Fitting a nanobody to an acidic helical surface

How can a binder cover a surface where carboxylates, which are costly to take out of water, lie among leucines and glutamines? That is the problem posed by this mostly helical site on a DUF86 domain-containing protein from Cytophagales. The structures and binding effects described here may be plausible, but all are computed, not measured.

Target: MKKHLGNEARLRHILEAIDYIQEFSTGKTKKDLYEEPIYRFAIERQLEIIGEAANALSEDLTTKYPADWRKIVAFRNFIVHEYFGVDLELVWDIIANKIQPLQQTVLFILDSEFTG

Starting nanobody: QVQLQESGGGLVQPGSSLRLSCAASGFNFKYRHMHWVRQAPGKGPEWVSIIRSVRGTTNYATSVKGRFSISRDNPSKTLYLQMNSLRPEDSAVYYCAREKDGGDSTGPSLPGLMYRGQGTQVTVSS

Predicted starting complex, target first:
């Protein structure tokens, strides 16, 4: 059992990965996700990081701050298990509709629990 | 309560340098992207620069790239803009800004930025 890195560090990892996704996606469309392997692989790596960091958050924290944590953790499992069959419709939906709400949740937790 | 206070502006000649500061309080400064925006008389606001939280990477408007440098000091909750080789077209009120909560945060967006200060006037005149 690995020692916990700490909730703040995990939230920081999520925030950084979200930041990369948003930067990489600026000016992009769903078509670009299908047609540009470098963009796709970069997004998939960042989603894996988010899922792993979310999985490592303490139960106390995730209970106190409700979100779709199980779905967020699944970002890692879906990508890892779909070697040549990544569901790009799902990936685009996450980019377009799920990343910004997650960012706001993470920022809210950091503002509430980890001032400074 | 979110507060942003800009300072360091002034009247200078072309080719001069100025360093603007922005004192921030009322939020977790180190986890927020920070921006500089400027507005010249009779013109709409113009995005100038971003410095990203956590990663610390920077980007600049084409009109200032190579001349301006954005930086931050997280312990003192202070944002800076070093402006070198100033030109008359740089004359404007300069504002620091934070991204709004719940807004669209993809890339720099003026409608998505929060301003709390009165800005600091930079005037470059021959």
């Amino acid at each position: 059992m690995k020692k916990h890195l700490g909730n703040e560090a995990r939230l920081r990892h999520i925030l950084e990965a979200i930041d990369y996704i948003q930067e990489f996606s600026t000016g992009k469309t769903k078509k670009d996700l299908y047609e540009e392997p470098i963009y796709r692989f970069a997004i998939e790596r960042q989603l894996e990081i988010i899922g792993e960091a979310a999985n490592a958050l303490s139960e106390d924290l995730t209970t106190k701050y409700p979100a779709d944590w199980r779905k967020i953790v699944a970002f890692r499992n879906f990508i890892v298990h779909e070697y040549f069959g990544v569901d790009l419709e799902l990936v685009w939906d996450i980019i377009a509709n799920k990343i910004q709400p997650l960012q706001q949740t993470v920022l809210f937790i950091l503002d509430s629990e980890f001032t400074g | 309560q979110v507060q942003l206070q800009e300072s360091g502006g002034g009247l200078v000649q072309p080719g001069s340098s100025l360093r603007l500061s922005c004192a921030a309080s009322g939020f977790n400064f180190k986890y927020r992207h920070m921006h500089w925006v400027r507005q010249a008389p009779g013109k709409g606001p113009e995005w100038v620069s971003i410095i990203r939280s956590v990663r610390g990477t920077t980007n600049y408007a084409t009109s200032v790239k190579g001349r301006f440098s954005i930086s931050r000091d997280n312990p003192s909750k202070t944002l800076y803009l070093q402006m070198n080789s100033l030109r008359p077209e740089d004359s404007a009120v300069y504002y620091c800004a934070r991204e709004k909560d719940g807004g669209d945060s993809t890339g720099p967006s003026l409608p998505g930025l929060m301003y709390r200060g009165q800005g600091t006037q930079v005037t470059v005149s021959s």

Numbering is sequential along each chain, not by an antibody scheme. Every substitution is in the binder and is made on the baseline, the best design so far.

Problem 1. Val54 in CDR2 rests against target Arg12 and Glu16. Is predicted binding up, down or flat after p.Val54Asp?

Solution. Sharply down. The variant cannot be placed reliably, so its contacts are unknown. A carboxylate beside target Glu16 probably trades nonpolar contact for repulsion.

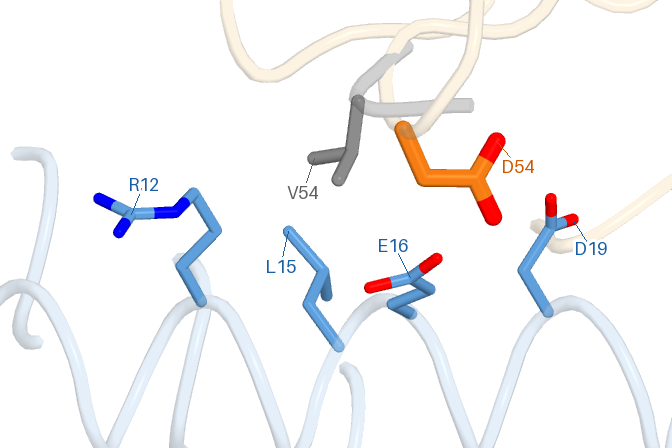
The p.Val54Asp variant overlaid on the baseline pose near target Arg12, Leu15, Glu16 and Asp19, with the old side chain gray, the new orange and target residues blue. Here and below, any dashes link polar atoms that lie close in one sampled model; the description keeps to bonds found in a majority of the models.

Problem 2. Arg32 in CDR1 touches target Leu107 and forms a salt bridge with Asp111, while Asp101 in CDR3 grazes target Gln104. Does p.Arg32His + p.Asp101Asn show enhanced predicted affinity?

Solution. Yes, enhanced, and it becomes the baseline. His32 lies against target Leu107 and Asp111, hydrogen-bonding to the latter, and Asn101 settles onto target Gln104. Binder Asn28 gains a backbone hydrogen bond to target Asp111, while binder Gly102 loses its own to Gln104. Closer fit may explain the gain, but this round cannot separate the substitutions.

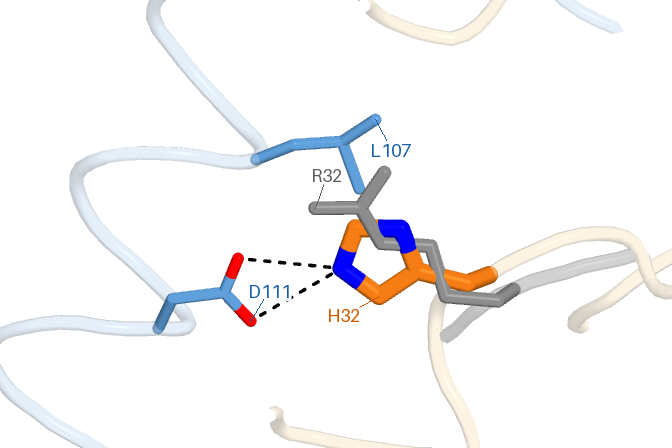
The p.Arg32His substitution beside target Leu107 and Asp111.

Problem 3. Gly102 in CDR3 skims target Gln103 and Leu107. Is predicted binding preserved with p.Gly102Pro?

Solution. Yes, essentially preserved, and the baseline stays. Proline contacts both residues more fully and makes a backbone hydrogen bond to target Gln104, yet these additions bring no evident benefit.

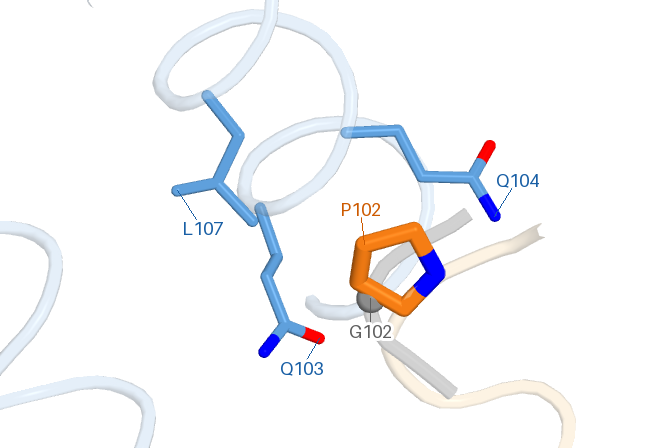
The p.Gly102Pro substitution with target Gln103, Gln104 and Leu107.

Problem 4. Asn28 in CDR1 hydrogen-bonds to target Asp111 and the backbone of Leu110 and Phe114. In CDR2, Val54 touches target Arg12 and Glu16, while Arg55 contacts target Glu16 and Tyr20 and pairs with Asp19 and Glu23. Is p.Asn28Tyr + p.Val54Tyr + p.Arg55Phe a predicted improvement?

Solution. No, it is a large step backward, with no dependable model of the complex. Three aromatic rings may crowd the interface and remove polar bonds, but none can be singled out.

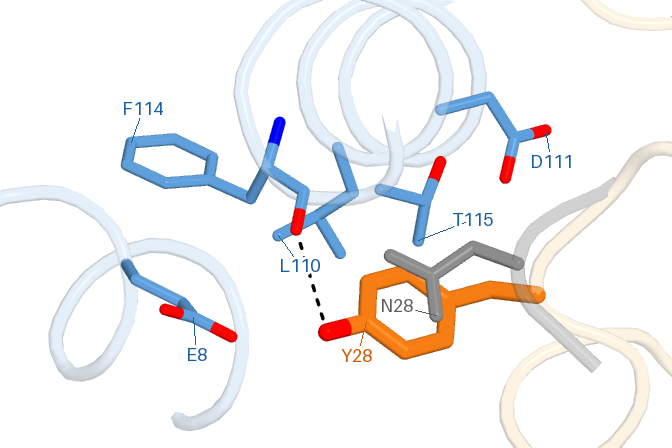
The p.Asn28Tyr substitution near target Glu8, Leu110, Asp111, Phe114 and Thr115.

Problem 5. Binder His32 meets target Leu107 and Asp111, and binder Asn101 meets target Gln104. Is p.His32Tyr + p.Asn101Gln an upgrade?

Solution. No, a predicted downgrade. Tyr32 keeps the histidine's contacts, while Gln101 leaves target Gln104 and makes a backbone hydrogen bond to Gln100. Either larger side chain could be the poorer fit.

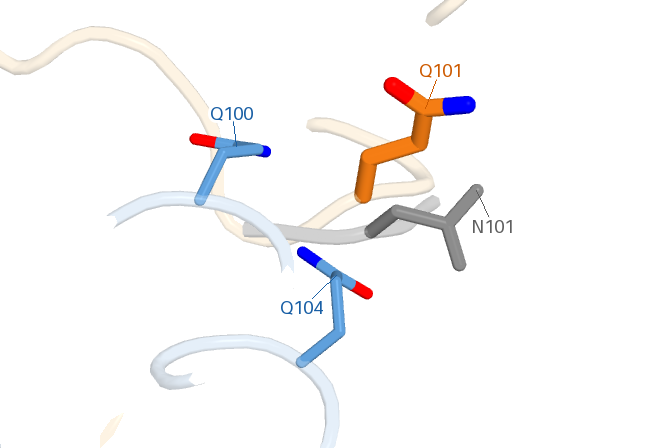
The p.Asn101Gln substitution with target Gln100 and Gln104.

Problem 6. Binder Arg55 lies along target Glu16 and Tyr20, forming salt bridges with Asp19 and Glu23. Does p.Arg55Asn retain, exceed or fall short of the baseline's modelled binding?

Solution. It falls far short. Asn55 keeps only target Tyr20, and binder Arg52 also loses its bridge to target Asp19. A short, neutral amide apparently cannot replace a long cation between two acids.

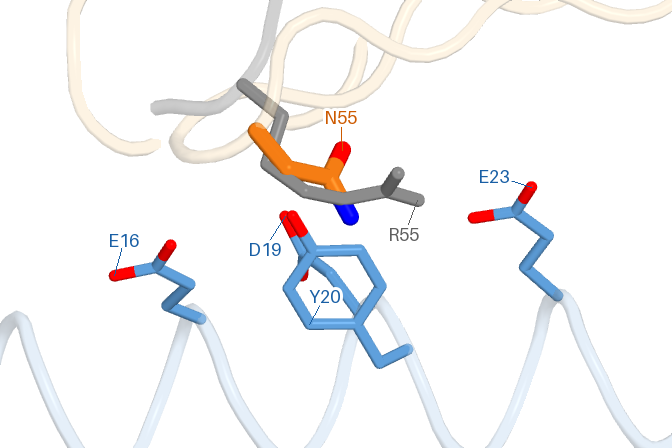
The p.Arg55Asn substitution among target Glu16, Asp19, Tyr20 and Glu23.

Problem 7. Arg52 in CDR2 also forms a salt bridge with target Asp19. Is computed binding up, down or flat after p.Arg52Leu?

Solution. Flat, so arginine stays. Leu52 hardly reaches target Asp19, and binder Arg55 loses its bridge to that acid. Binder Ser105 and Gly103 gain hydrogen bonds to target Asp19 and Gln103, respectively, which may compensate.

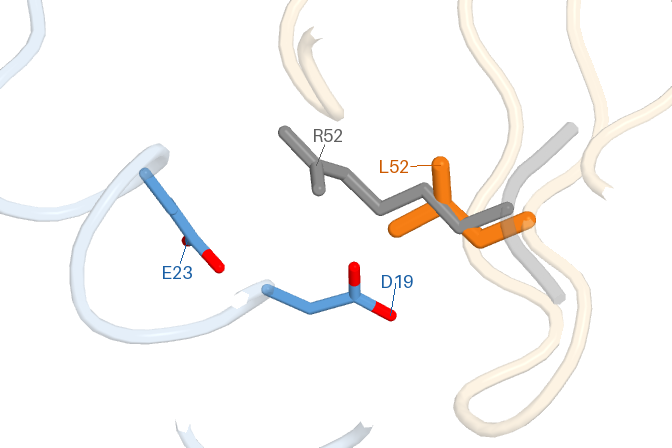
The p.Arg52Leu substitution near target Asp19 and Glu23.

Problem 8. Asp104 in CDR3 has no persistent contact with the target. Does p.Asp104Asn show enhanced predicted affinity?

Solution. Yes, enhanced, and it joins the baseline. Asn104 only brushes target Gln22, so contacts explain little. Removing a negative charge near an acidic surface plausibly eases longer-range repulsion.

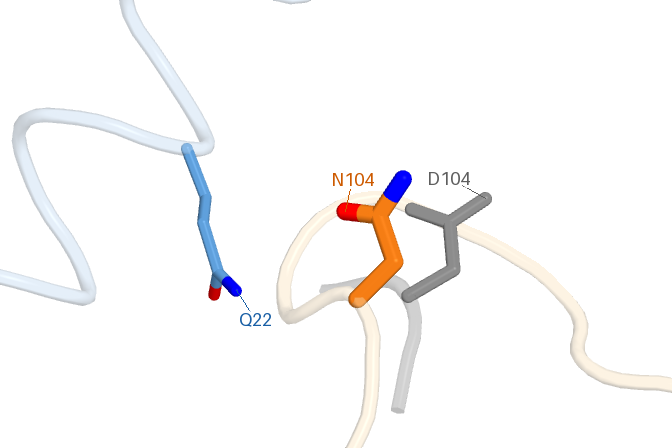
The p.Asp104Asn substitution beside target Gln22.

Problem 9. Binder His32 sits against target Leu107 and hydrogen-bonds to Asp111. Is modelled binding preserved in the reversion p.His32Arg?

Solution. No, it is reduced, although Arg32 regains its salt bridge to target Asp111 and binder His33 bonds to target Asp19. The compact ring seems to fit here better than a flexible cation, suggesting that histidine contributes in round 2.

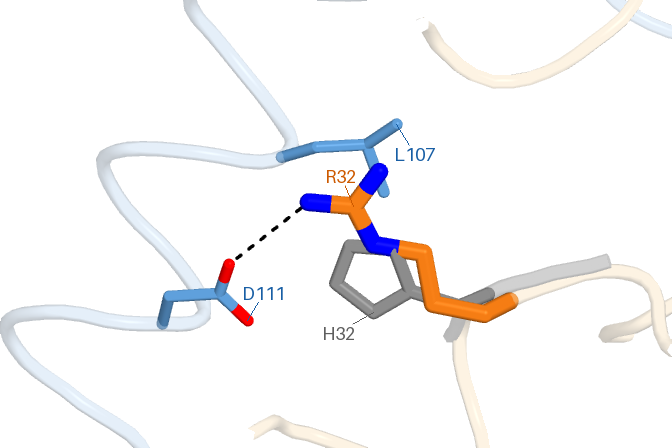
The p.His32Arg substitution against target Leu107 and Asp111.

Problem 10. Binder Arg55 spans target Glu16, Asp19, Tyr20 and Glu23. Is p.Arg55Tyr an improvement over the baseline?

Solution. No, it is a predicted step backward. Tyr55 touches and hydrogen-bonds to target Tyr20, but that probably cannot repay the loss of the salt bridges.

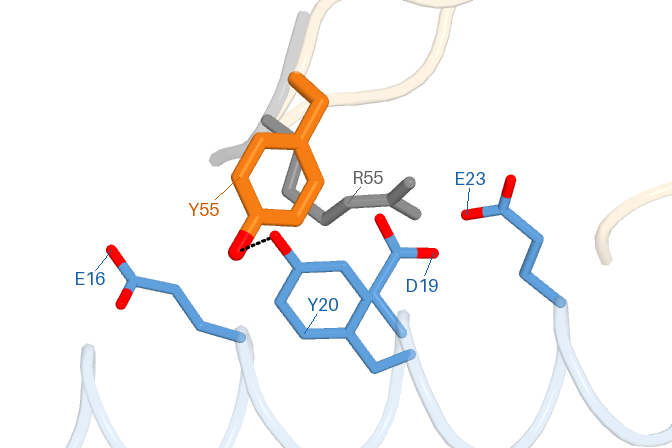
The p.Arg55Tyr substitution among target Glu16, Asp19, Tyr20 and Glu23.

Problem 11. Binder Arg55 pairs with target Asp19 and Glu23. In CDR3, Asn101 contacts target Gln104, and Gly102 skims target Gln103 and Leu107. Is p.Arg55Thr + p.Asn101Pro + p.Gly102Asp an upgrade?

Solution. No, a large predicted downgrade. Thr55 touches target Asp19 and Tyr20 without salt bridges, Pro101 scarcely meets target Gln104, and Asp102 finds no lasting partner. Losing a cation while adding an acid is a likely cause, though the effects are entangled.

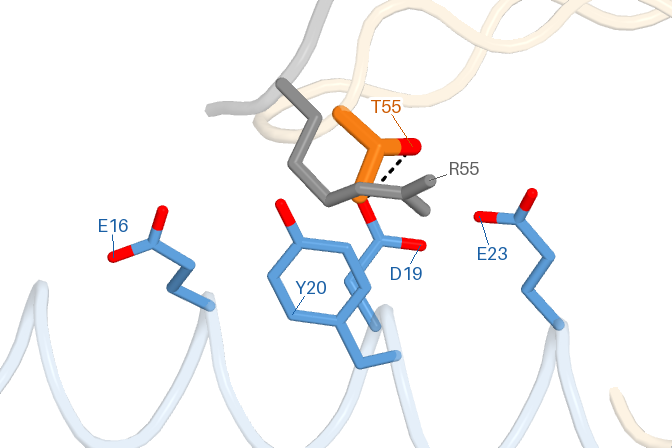
The p.Arg55Thr substitution with target Glu16, Asp19, Tyr20 and Glu23.

Problem 12. Binder Arg55 bridges the same target acids, and Arg98 in CDR3 grazes target Asp111. Does p.Arg55Asn + p.Arg98Lys retain, exceed or fall short of the baseline's predicted binding?

Solution. It falls far short. Asn55 hydrogen-bonds to target Asp19 and Glu23, while Lys98 holds no contact. As round 6 suggests, losing Arg55 could be enough to explain this.

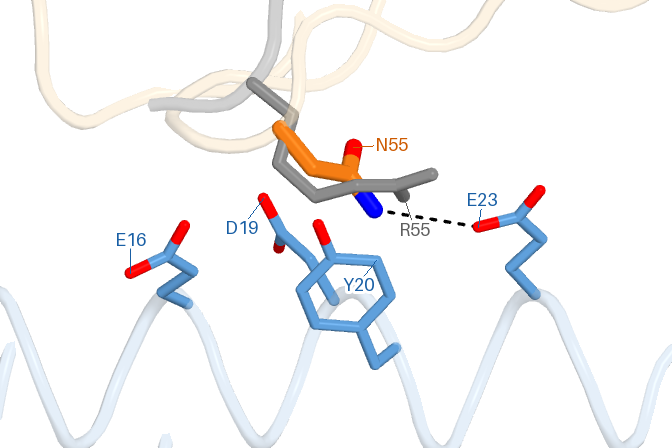
The p.Arg55Asn substitution facing target Glu16, Asp19, Tyr20 and Glu23.

Problem 13. Lys30 in CDR1 brushes target Glu8, Val54 in CDR2 touches target Arg12 and Glu16, and Glu99 in CDR3 has no regular target partner. Is predicted binding up, down or flat after p.Lys30Gln + p.Val54Ile + p.Glu99Pro?

Solution. Up, and all three enter the baseline. Ile54 additionally reaches target Leu15, Gln30 lightly touches target Glu8 and Arg12, and Pro99 stays out of contact. Binder Asn101 gains a backbone hydrogen bond to target Gln100. Extra nonpolar contact and one fewer acid may both help, but neither is isolated.

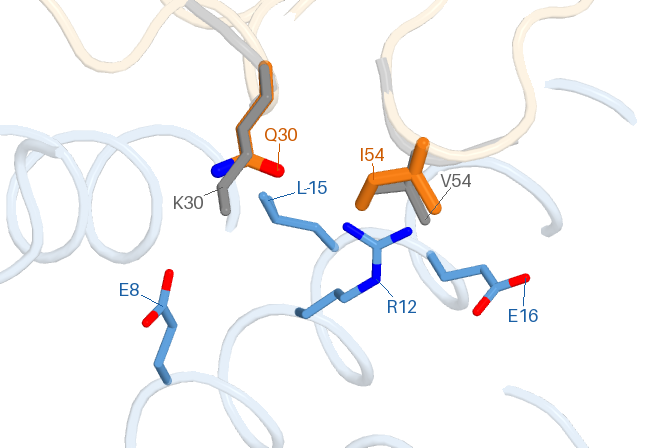
The p.Val54Ile and p.Lys30Gln substitutions with target Glu8, Arg12, Leu15 and Glu16.

Problem 14. Binder Arg52 now only grazes target Asp19. Does p.Arg52Gln show enhanced computed affinity?

Solution. No, comparable, and the baseline stands. Gln52 is similarly peripheral. Binder Arg55 loses its bridge to target Asp19 but bonds to Tyr20, and binder His33 bonds to target Asp19, perhaps balancing the loss.

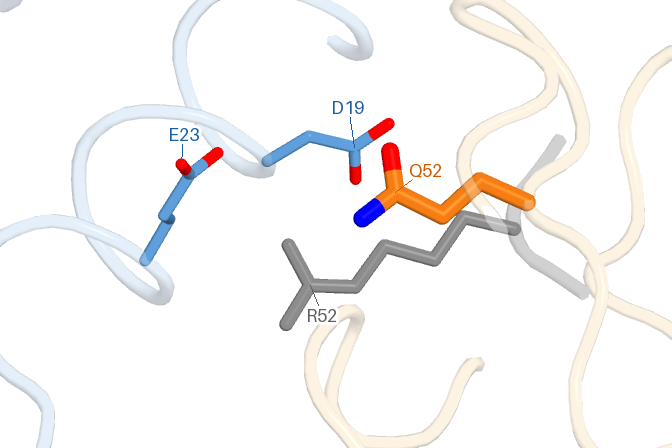
The p.Arg52Gln substitution near target Asp19 and Glu23.

Problem 15. Binder His32 contacts target Leu107 and Asp111, while Gly56 in CDR2 has no lasting target contact. Is predicted binding preserved with p.His32Arg + p.Gly56Asp?

Solution. No, it is greatly reduced. Arg32 bridges to target Asp111, Asp56 finds no partner, and binder Asn101 loses contacts with target Gln100 and Gln104. The drop exceeds that in round 9, hinting that the added acid hurts, although the baselines differ.

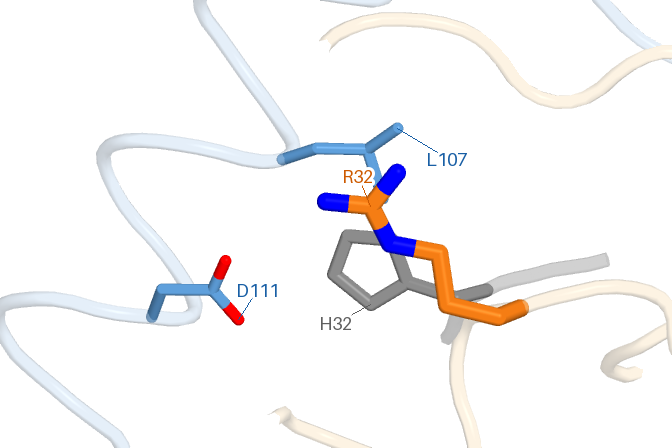
The p.His32Arg substitution beside target Leu107 and Asp111.

The best design comes from round 13 and is predicted to bind far better than the start, with a confidently modelled interface. It carries p.Lys30Gln + p.Arg32His + p.Val54Ile + p.Glu99Pro + p.Asp101Asn + p.Asp104Asn.

Final nanobody: QVQLQESGGGLVQPGSSLRLSCAASGFNFQYHHMHWVRQAPGKGPEWVSIIRSIRGTTNYATSVKGRFSISRDNPSKTLYLQMNSLRPEDSAVYYCARPKNGGNSTGPSLPGLMYRGQGTQVTVSS

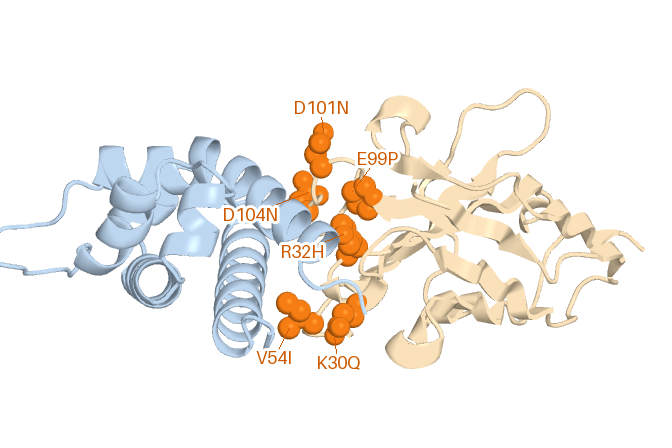
The final complex, with the target pale blue, the binder pale orange and side chains that differ from the start as orange spheres.

The predictions favor arginine at binder position 55, paired with target Asp19 and Glu23; histidine at 32, against target Leu107 and Asp111; and a branched nonpolar residue at 54, beside target Arg12, Leu15 and Glu16. Binder Asn28, Tyr31, Asn101 and Gly103 complete the interface with hydrogen bonds and packing, though none is tested alone. Binder position 52 tolerates leucine or glutamine, and 102 tolerates proline. The predictions also favor a neutral amide over aspartate at binder position 104, and argue against replacing Arg55, adding several aromatic rings at once, or bringing new acids toward this already acidic surface.